# Nanobody substitutions against Thoeris protein ThsB

The target is the Thoeris protein ThsB TIR-like domain-containing protein from Methanobacteriales.

Target sequence: MFQEDEIIYHLFISHNGEGDEEYLTFIQRLIEARNFEWEDHGIPGKNSSEDLRKQIEPAEVVIILAGLYARHHDLIQEQVNIALKLGKPMVLIRPYGMEEVPEELEKISSGVVGWNRVCIVERIQESLEEE

Starting nanobody, numbered sequentially along the chain: EVQLVESGGGTVQPGGSLRLSCEVSGTTLPIFRMGWDRQAPGKQRELVATIFRNGVTLYADSVKGRFAISRDKDKNTVYLEMNNLKPEDTAVYYCDVLLGTETPITRRDSWGQGTQVTVSS

Modelled complex:
Amino acid sequence: MFQEDEIIYHLFISHNGEGDEEYLTFIQRLIEARNFEWEDHGIPGKNSSEDLRKQIEPAEVVIILAGLYARHHDLIQEQVNIALKLGKPMVLIRPYGMEEVPEELEKISSGVVGWNRVCIVERIQESLEEE
Amino acid sequence: EVQLVESGGGTVQPGGSLRLSCEVSGTTLPIFRMGWDRQAPGKQRELVATIFRNGVTLYADSVKGRFAISRDKDKNTVYLEMNNLKPEDTAVYYCDVLLGTETPITRRDSWGQGTQVTVSS
Repeated sequence: MFQEDEIIYHLFISHNGEGDEEYLTFIQRLIEARNFEWEDHGIPGKNSSEDLRKQIEPAEVVIILAGLYARHHDLIQEQVNIALKLGKPMVLIRPYGMEEVPEELEKISSGVVGWNRVCIVERIQESLEEE
Repeated sequence: EVQLVESGGGTVQPGGSLRLSCEVSGTTLPIFRMGWDRQAPGKQRELVATIFRNGVTLYADSVKGRFAISRDKDKNTVYLEMNNLKPEDTAVYYCDVLLGTETPITRRDSWGQGTQVTVSS
């Protein structure tokens, strides 16, 4: 039977590879969210500029994990730069267990949020409404 | 097309143990993540345990130290070892998967029928 349509949020979640614990914990937070259907167009491990553009272009919201940025600056900065070029709203996720984010990321984000699943979903939804 | 078959539920006394199994079939796509949810009567469904393709595991706080998730690398089968069971663990337990590597990682809308776990005296 065809399932009734829900809004599906097309995301790109910043990644370094499929084994980063911060990335996997974030995926788990999204799985825990109710009434929030999503697709992550990120493909961990596909890191060429062309691969990243193909991943970010279909996304409606780009999620930047500030902890990944701190640990893998150049790769995540490239993801940020592509998102900026493509005009994607960016939601910045505070490093797990920390309160501060890099000032350069905060300036270009549409918002900073912690690891609460309700707040994450709300910030994503709000970023689409602002655009 | 994707089929999930849960088994291993039952009735046990508090402090008892059960082992749940879930076999995934009907797909050739890599399984990025396998996991277990549960739903008690009148409550919302909650995530219990997750295992990712790379072997990383995550657990709900309420089950840490008592439950262990694992998978059989040669089969598309995930297990949940449940020890020191408590009445509040009573629920229907569901298996679920995320598929994808070269495609978007998507939540699969195919859920198993669940397996009942009842912890009572």

All structures and binding outcomes here are predictions drawn from modelled interfaces, and none has been measured.

## T50I and T106V

The starting nanobody is our template. Its T50, in CDR2, hydrogen bonds to target Q28, while T106, in CDR3, rests against target E39. With T50I and T106V, the modelled interaction gets weaker, and the binder cannot be placed reliably. Both substitutions remove a hydroxyl beside a polar partner. Losing the Q28 bond is a plausible cost, but the two effects cannot be separated.

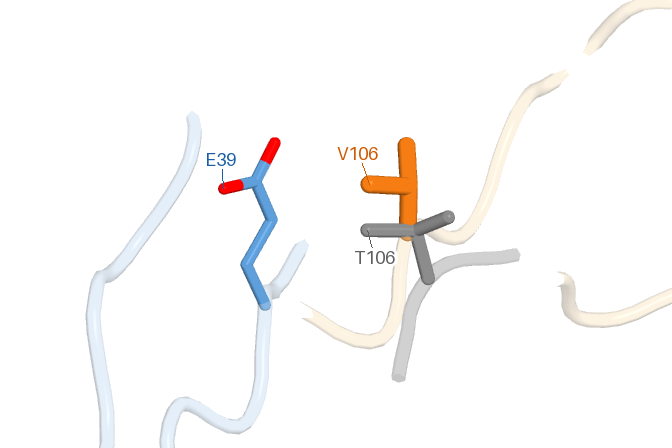
T106V beside target E39, with the old side chain gray, the new one orange and target residues blue. Only one of the repeated predictions is pictured each time, with dashes for its possible hydrogen bonds; the discussion ignores those that don't recur across predictions.

## F32K and L98I

Binder F32, in CDR1, lies against target E18 and L24, and L98, in CDR3, meets target I31. Combining F32K with L98I weakens the modelled interaction and leaves the pose uncertain. Lysine might complement E18, but it is a poor replacement for a ring against L24. Isoleucine branches closer to the backbone and may fit I31 less well. Either could be responsible.

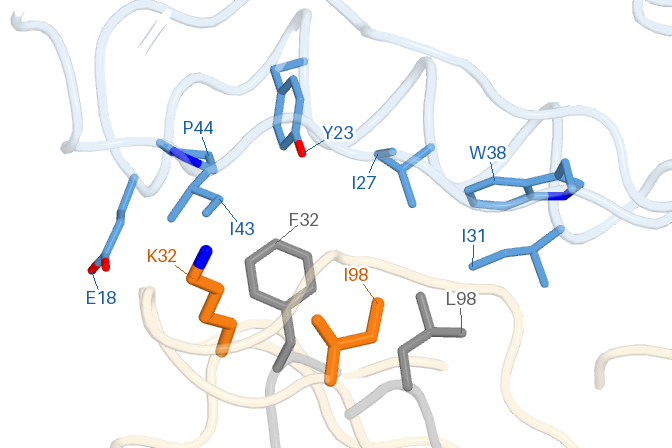
F32K and L98I among target residues including E18, Y23, I27 and I31.

## R107V

In CDR3, R107 packs against target I31 and hydrogen bonds to its backbone. The modelled interaction is weaker with R107V, and no dependable pose emerges. Arginine offers a long aliphatic stem for packing and a tip that donates hydrogen bonds. Valine probably lacks the reach for the first job, and its side chain cannot do the second.

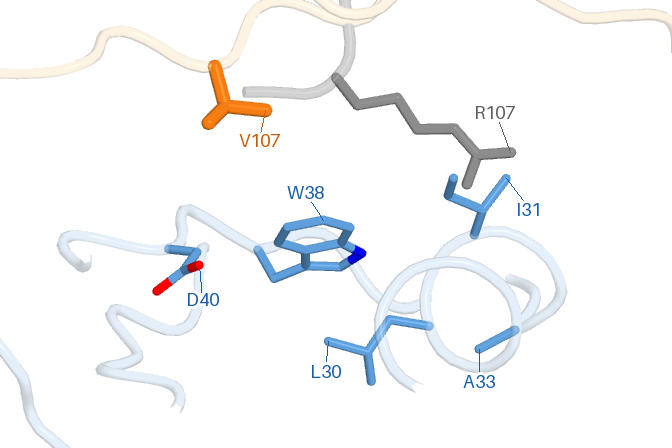
R107V laid onto the template's pose, near target L30, I31, A33, W38 and D40.

## F52L

Binder F52, in CDR2, sits against L24 on the target's helix. F52L gives a weaker modelled interaction, with no convincing placement. Leucine is still hydrophobic, so the result suggests that this spot depends on the size and flat shape of the phenyl ring.

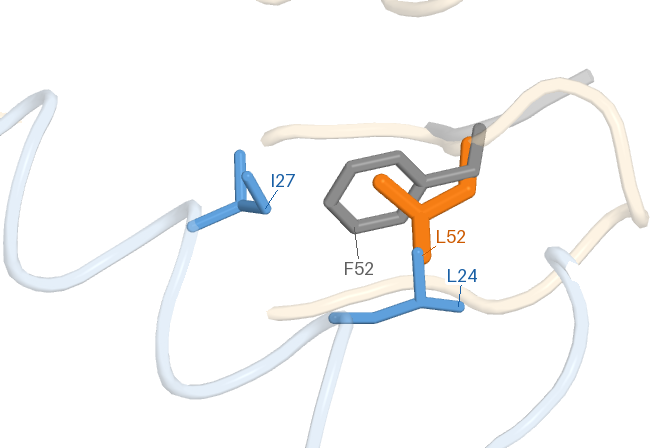
F52L laid onto the template's pose, beside target L24 and I27.

## D109Y

D109 in CDR3 has no persistent contact with the target in this template. On making D109Y, the modelled interaction gets weaker and the binding geometry becomes unclear. The contacts do not explain this, though a bulky ring in place of a small carboxylate could disturb the loop.

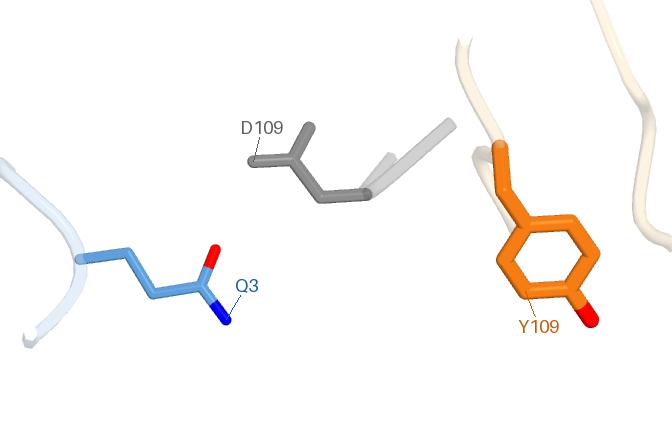
D109Y laid onto the template's pose, with target Q3.

## F52I

This candidate returns to binder F52 and its contact with target L24, now with isoleucine. The modelled interaction weakens, and the complex has no well-defined arrangement. Like leucine, isoleucine probably covers too little of the helix surface that the ring occupies.

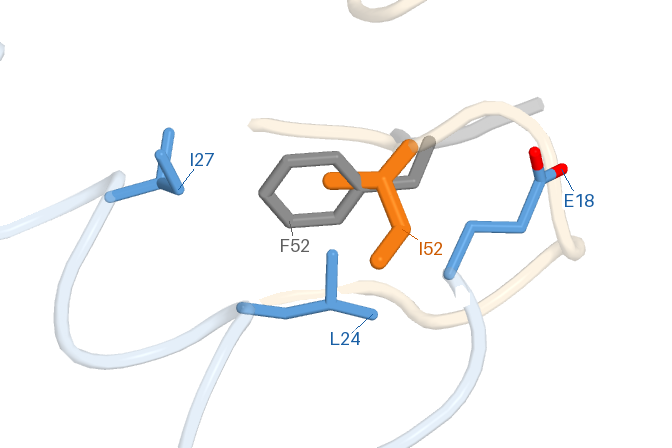
F52I laid onto the template's pose, near target E18, L24 and I27.

## L58T and I105D

L58 in CDR2 leans on target Q28, and I105 in CDR3 forms a backbone-to-backbone hydrogen bond with target D40. Together, L58T and I105D yield a weaker modelled interaction and no trustworthy pose. Threonine offers less packing surface. Aspartate could keep the backbone bond, but it brings negative charge to an acidic strand carrying E37, E39 and D40. Neither explanation is tested alone.

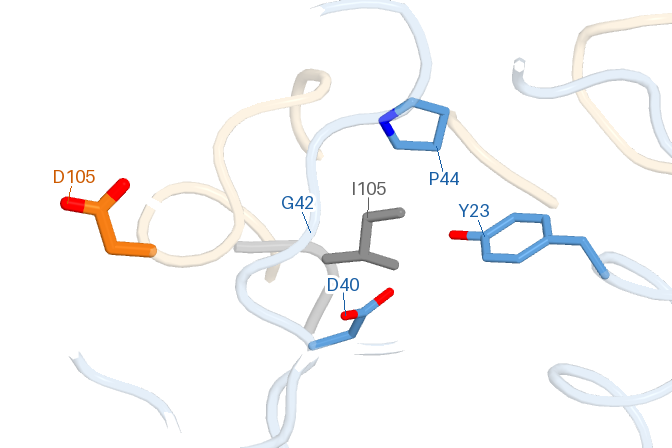
I105D laid onto the template's pose, near target Y23, D40, G42 and P44.

## T101S and P104G

Both substitutions fall in CDR3, where T101 grazes target I43 and P104 packs against target H41. With T101S and P104G, the modelled interaction gets stronger, and this candidate becomes the template.

S101 makes no lasting contact, and G104 only brushes the target from D40 to I43. Elsewhere, binder D96 gains a salt bridge to target R34, T106 loses its packing on target E39, and D109 approaches the like-charged target E37. Smaller residues, with the proline's constraint removed, may let CDR3 settle differently along the strand, although neither substitution can be credited individually.

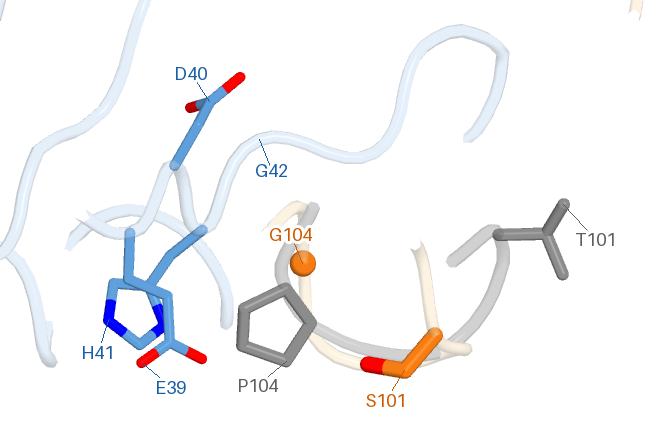
P104G and T101S, with target E39, D40, H41 and G42.

## R108Y

In the new template, CDR3 residue R108 packs against target I8 and E37, and its backbone hydrogen bonds to E37. R108Y makes the modelled interaction weaker. The tyrosine finds no stable partner. Binder T106 gains a hydrogen bond to target E39, but R107 loses its backbone bond and packing with target W38, and the D96 salt bridge to target R34 disappears. A flexible, positive side chain probably helps hold this stretch against the acidic strand.

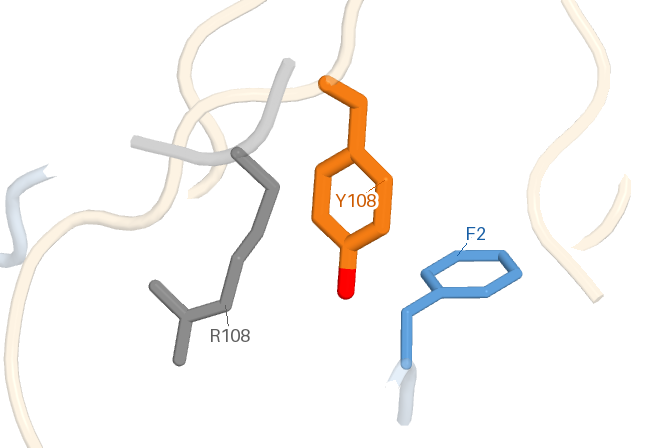
R108Y near target F2, with the previous binder laid onto the new pose.

## G104S and D109Y

Binder G104 skims target D40 through I43. D109 is now well engaged: it forms a salt bridge with target R34, hydrogen bonds to the backbone of N35, and meets E37 through packing and its own backbone, despite their like charges. The modelled interaction gets weaker with G104S and D109Y, and the pose is unresolved. Tyrosine cannot keep the salt bridge, and serine may restrict the loop. D109Y was also unfavorable alone in the earlier template, so G104S need not be at fault.

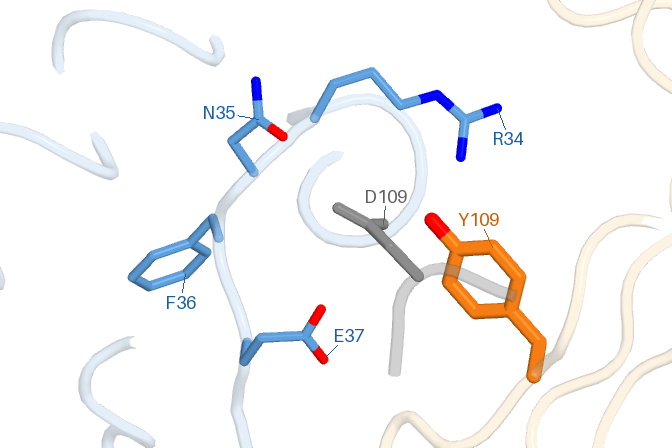
D109Y laid onto the template's pose, beside target R34, N35, F36 and E37.

## F52R

Here arginine replaces the binder's F52 ring against target L24. The modelled interaction becomes much weaker, and no credible placement is found. The likely problem is a charged group pressed onto a hydrophobic patch, where little would repay the cost of shedding its water.

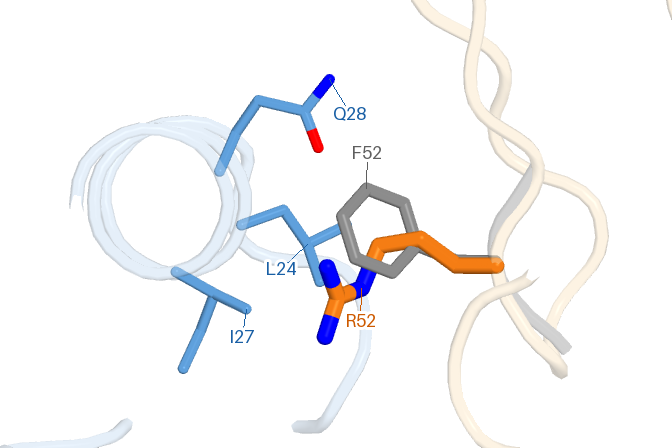
F52R laid onto the template's pose, near target L24, I27 and Q28.

## F52Y

F52Y adds just a hydroxyl to the ring that contacts target L24. The result is a weaker modelled interaction. Y52 still packs on L24, and it hydrogen bonds to both the L24 backbone and target Q28. However, binder D96 loses its salt bridge to target R34, and D109 its bond to the backbone of target N35. Accommodating the hydroxyl may shift the binder enough to cost more than the new bonds return.

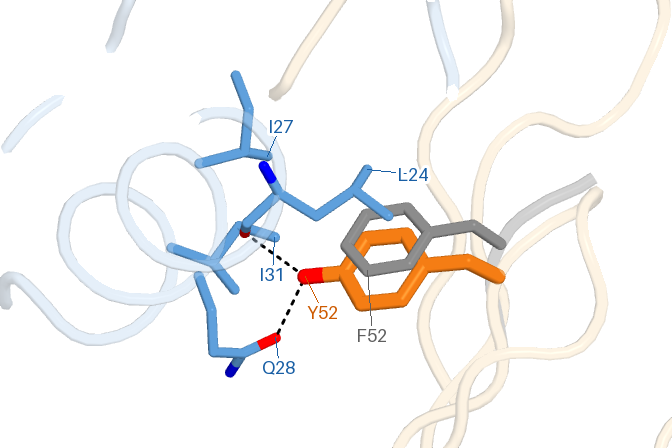
F52Y beside target L24, I27, Q28 and I31.

## R33Y and T50I

R33 in CDR1 lies against target I31, while binder T50 both packs on and hydrogen bonds to target Q28. Pairing R33Y with T50I weakens the modelled interaction greatly, leaving no reliable pose. Isoleucine cannot supply the Q28 bond, and a rigid tyrosine may crowd I31 where arginine can bend. Their shares of the loss are unknown.

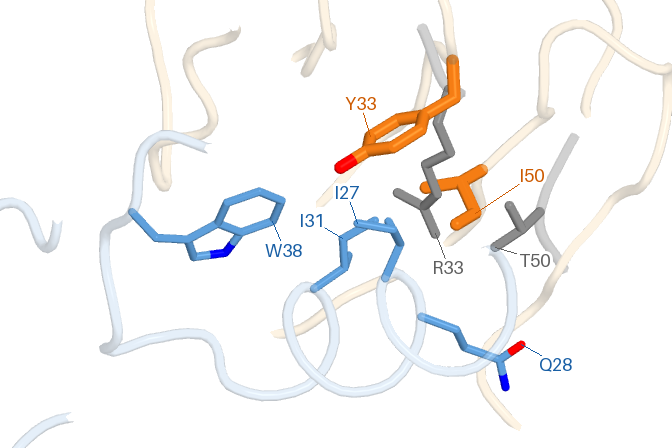
R33Y and T50I with target I27, Q28, I31 and W38.

## T50V and I105M

This candidate alters binder T50, the partner of target Q28, and I105, which packs on target W38 and pairs backbones with D40. With T50V and I105M the modelled interaction is far weaker, and the binder's position is uncertain. Valine keeps threonine's shape without its hydroxyl, while methionine gives up the beta branching that favors an extended backbone. Every candidate lacking the T50 hydroxyl has fared poorly, which implicates the Q28 bond, but each carries a second substitution.

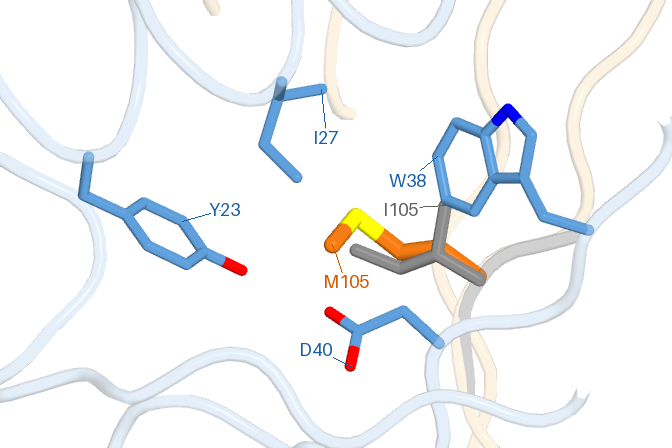
I105M near target Y23, I27, W38 and D40.

## L58F

Binder L58 contacts target Q28 from CDR2. L58F strengthens the modelled interaction and is carried into the template.

The ring reaches target T25 as well as Q28. Binder F52 gains contact with target I27, and framework L47 trades target Q28 for I31. Binder R45 no longer sits close to the like charge of target R34, though the D96 salt bridge to R34 is lost. Broader packing along the helix probably outweighs that loss.

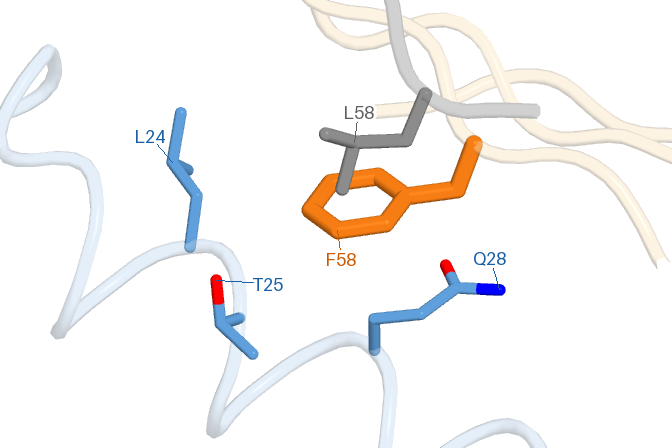
L58F beside target L24, T25 and Q28.

## G100L

G100 in CDR3 has no side chain and no regular contact with the target. The modelled interaction gets stronger with G100L, so the template takes this substitution too. Leucine makes only glancing contact with target I43 and P44. It may add a little hydrophobic cover or limit the loop's flexibility, but such light contact does not fully explain the gain.

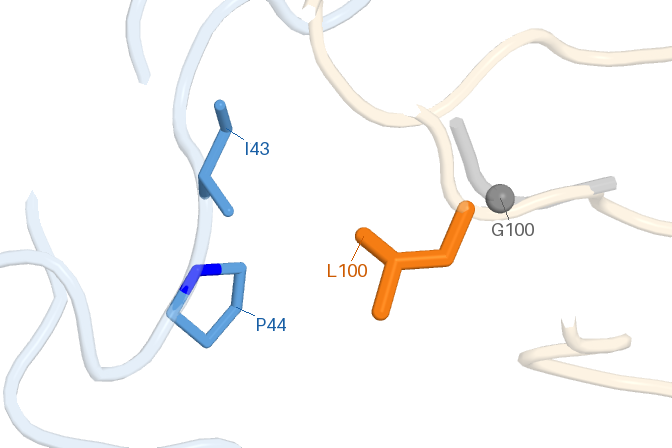
G100L near target I43 and P44.

## R53Y

R53 in CDR2 forms a salt bridge with target E18. After R53Y, the modelled interaction is essentially unchanged, and the template keeps its arginine. Tyrosine instead hydrogen bonds to the backbone of target G19, while binder F32 loses contact with E18. The new bond may roughly offset these losses, suggesting that the salt bridge is replaceable.

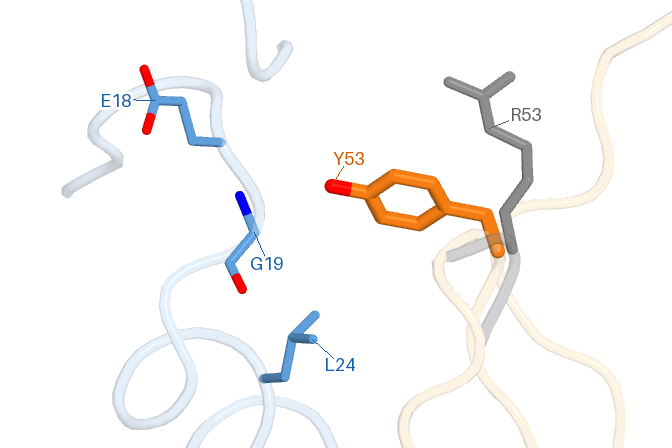
R53Y with target E18, G19 and L24.

## The resulting design and what the target favors

The best design carries L58F, G100L, T101S and P104G. Its modelled interaction is far stronger than that of the starting nanobody, and its interface is predicted with confidence.

Final sequence: EVQLVESGGGTVQPGGSLRLSCEVSGTTLPIFRMGWDRQAPGKQRELVATIFRNGVTFYADSVKGRFAISRDKDKNTVYLEMNNLKPEDTAVYYCDVLLLSETGITRRDSWGQGTQVTVSS

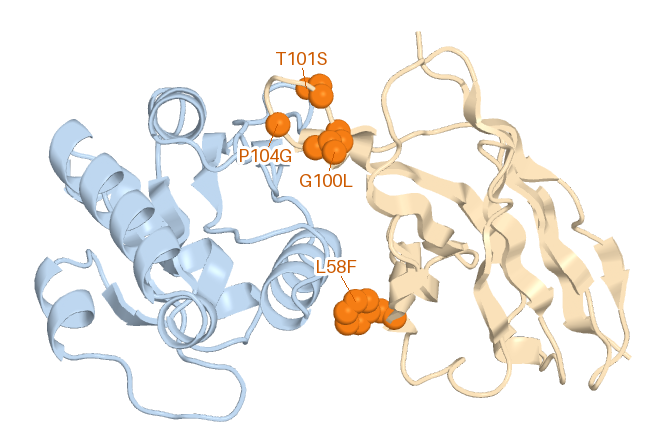
The final complex, with the target pale blue, the binder pale orange and side chains that differ from the start as orange spheres.

The predictions favor close, largely hydrophobic packing along the target helix from Y23 to E32. Binder F32 covers Y23 and L24, F52 covers L24 and I27, and F58 covers T25 and Q28. V56 adds to the L24 contact, while R33, L47 and L98 gather around I31. Position 52 prefers phenylalanine to all four alternatives tried, especially arginine. Within this packing, the T50 hydroxyl appears worth keeping for target Q28.

Along the target's acidic strand and adjoining loops, the models favor backbone hydrogen bonds: binder I105 to D40, T103 to H41 and framework R45 to R34. Binder R107 suits the space between helix and strand, bonding to the backbones of target I31 and F36 and packing on W38. CDR3 does better with S101 and G104 as a pair, and with leucine at 100. Position 53 is more tolerant, taking arginine or tyrosine.

The predictions argue against shortening R107 to valine, putting tyrosine at 108 or 109 and, less certainly, adding negative charge at 105. Extra hydrogen bonds alone are no guarantee of stronger predicted binding, because a local gain can cost contacts elsewhere.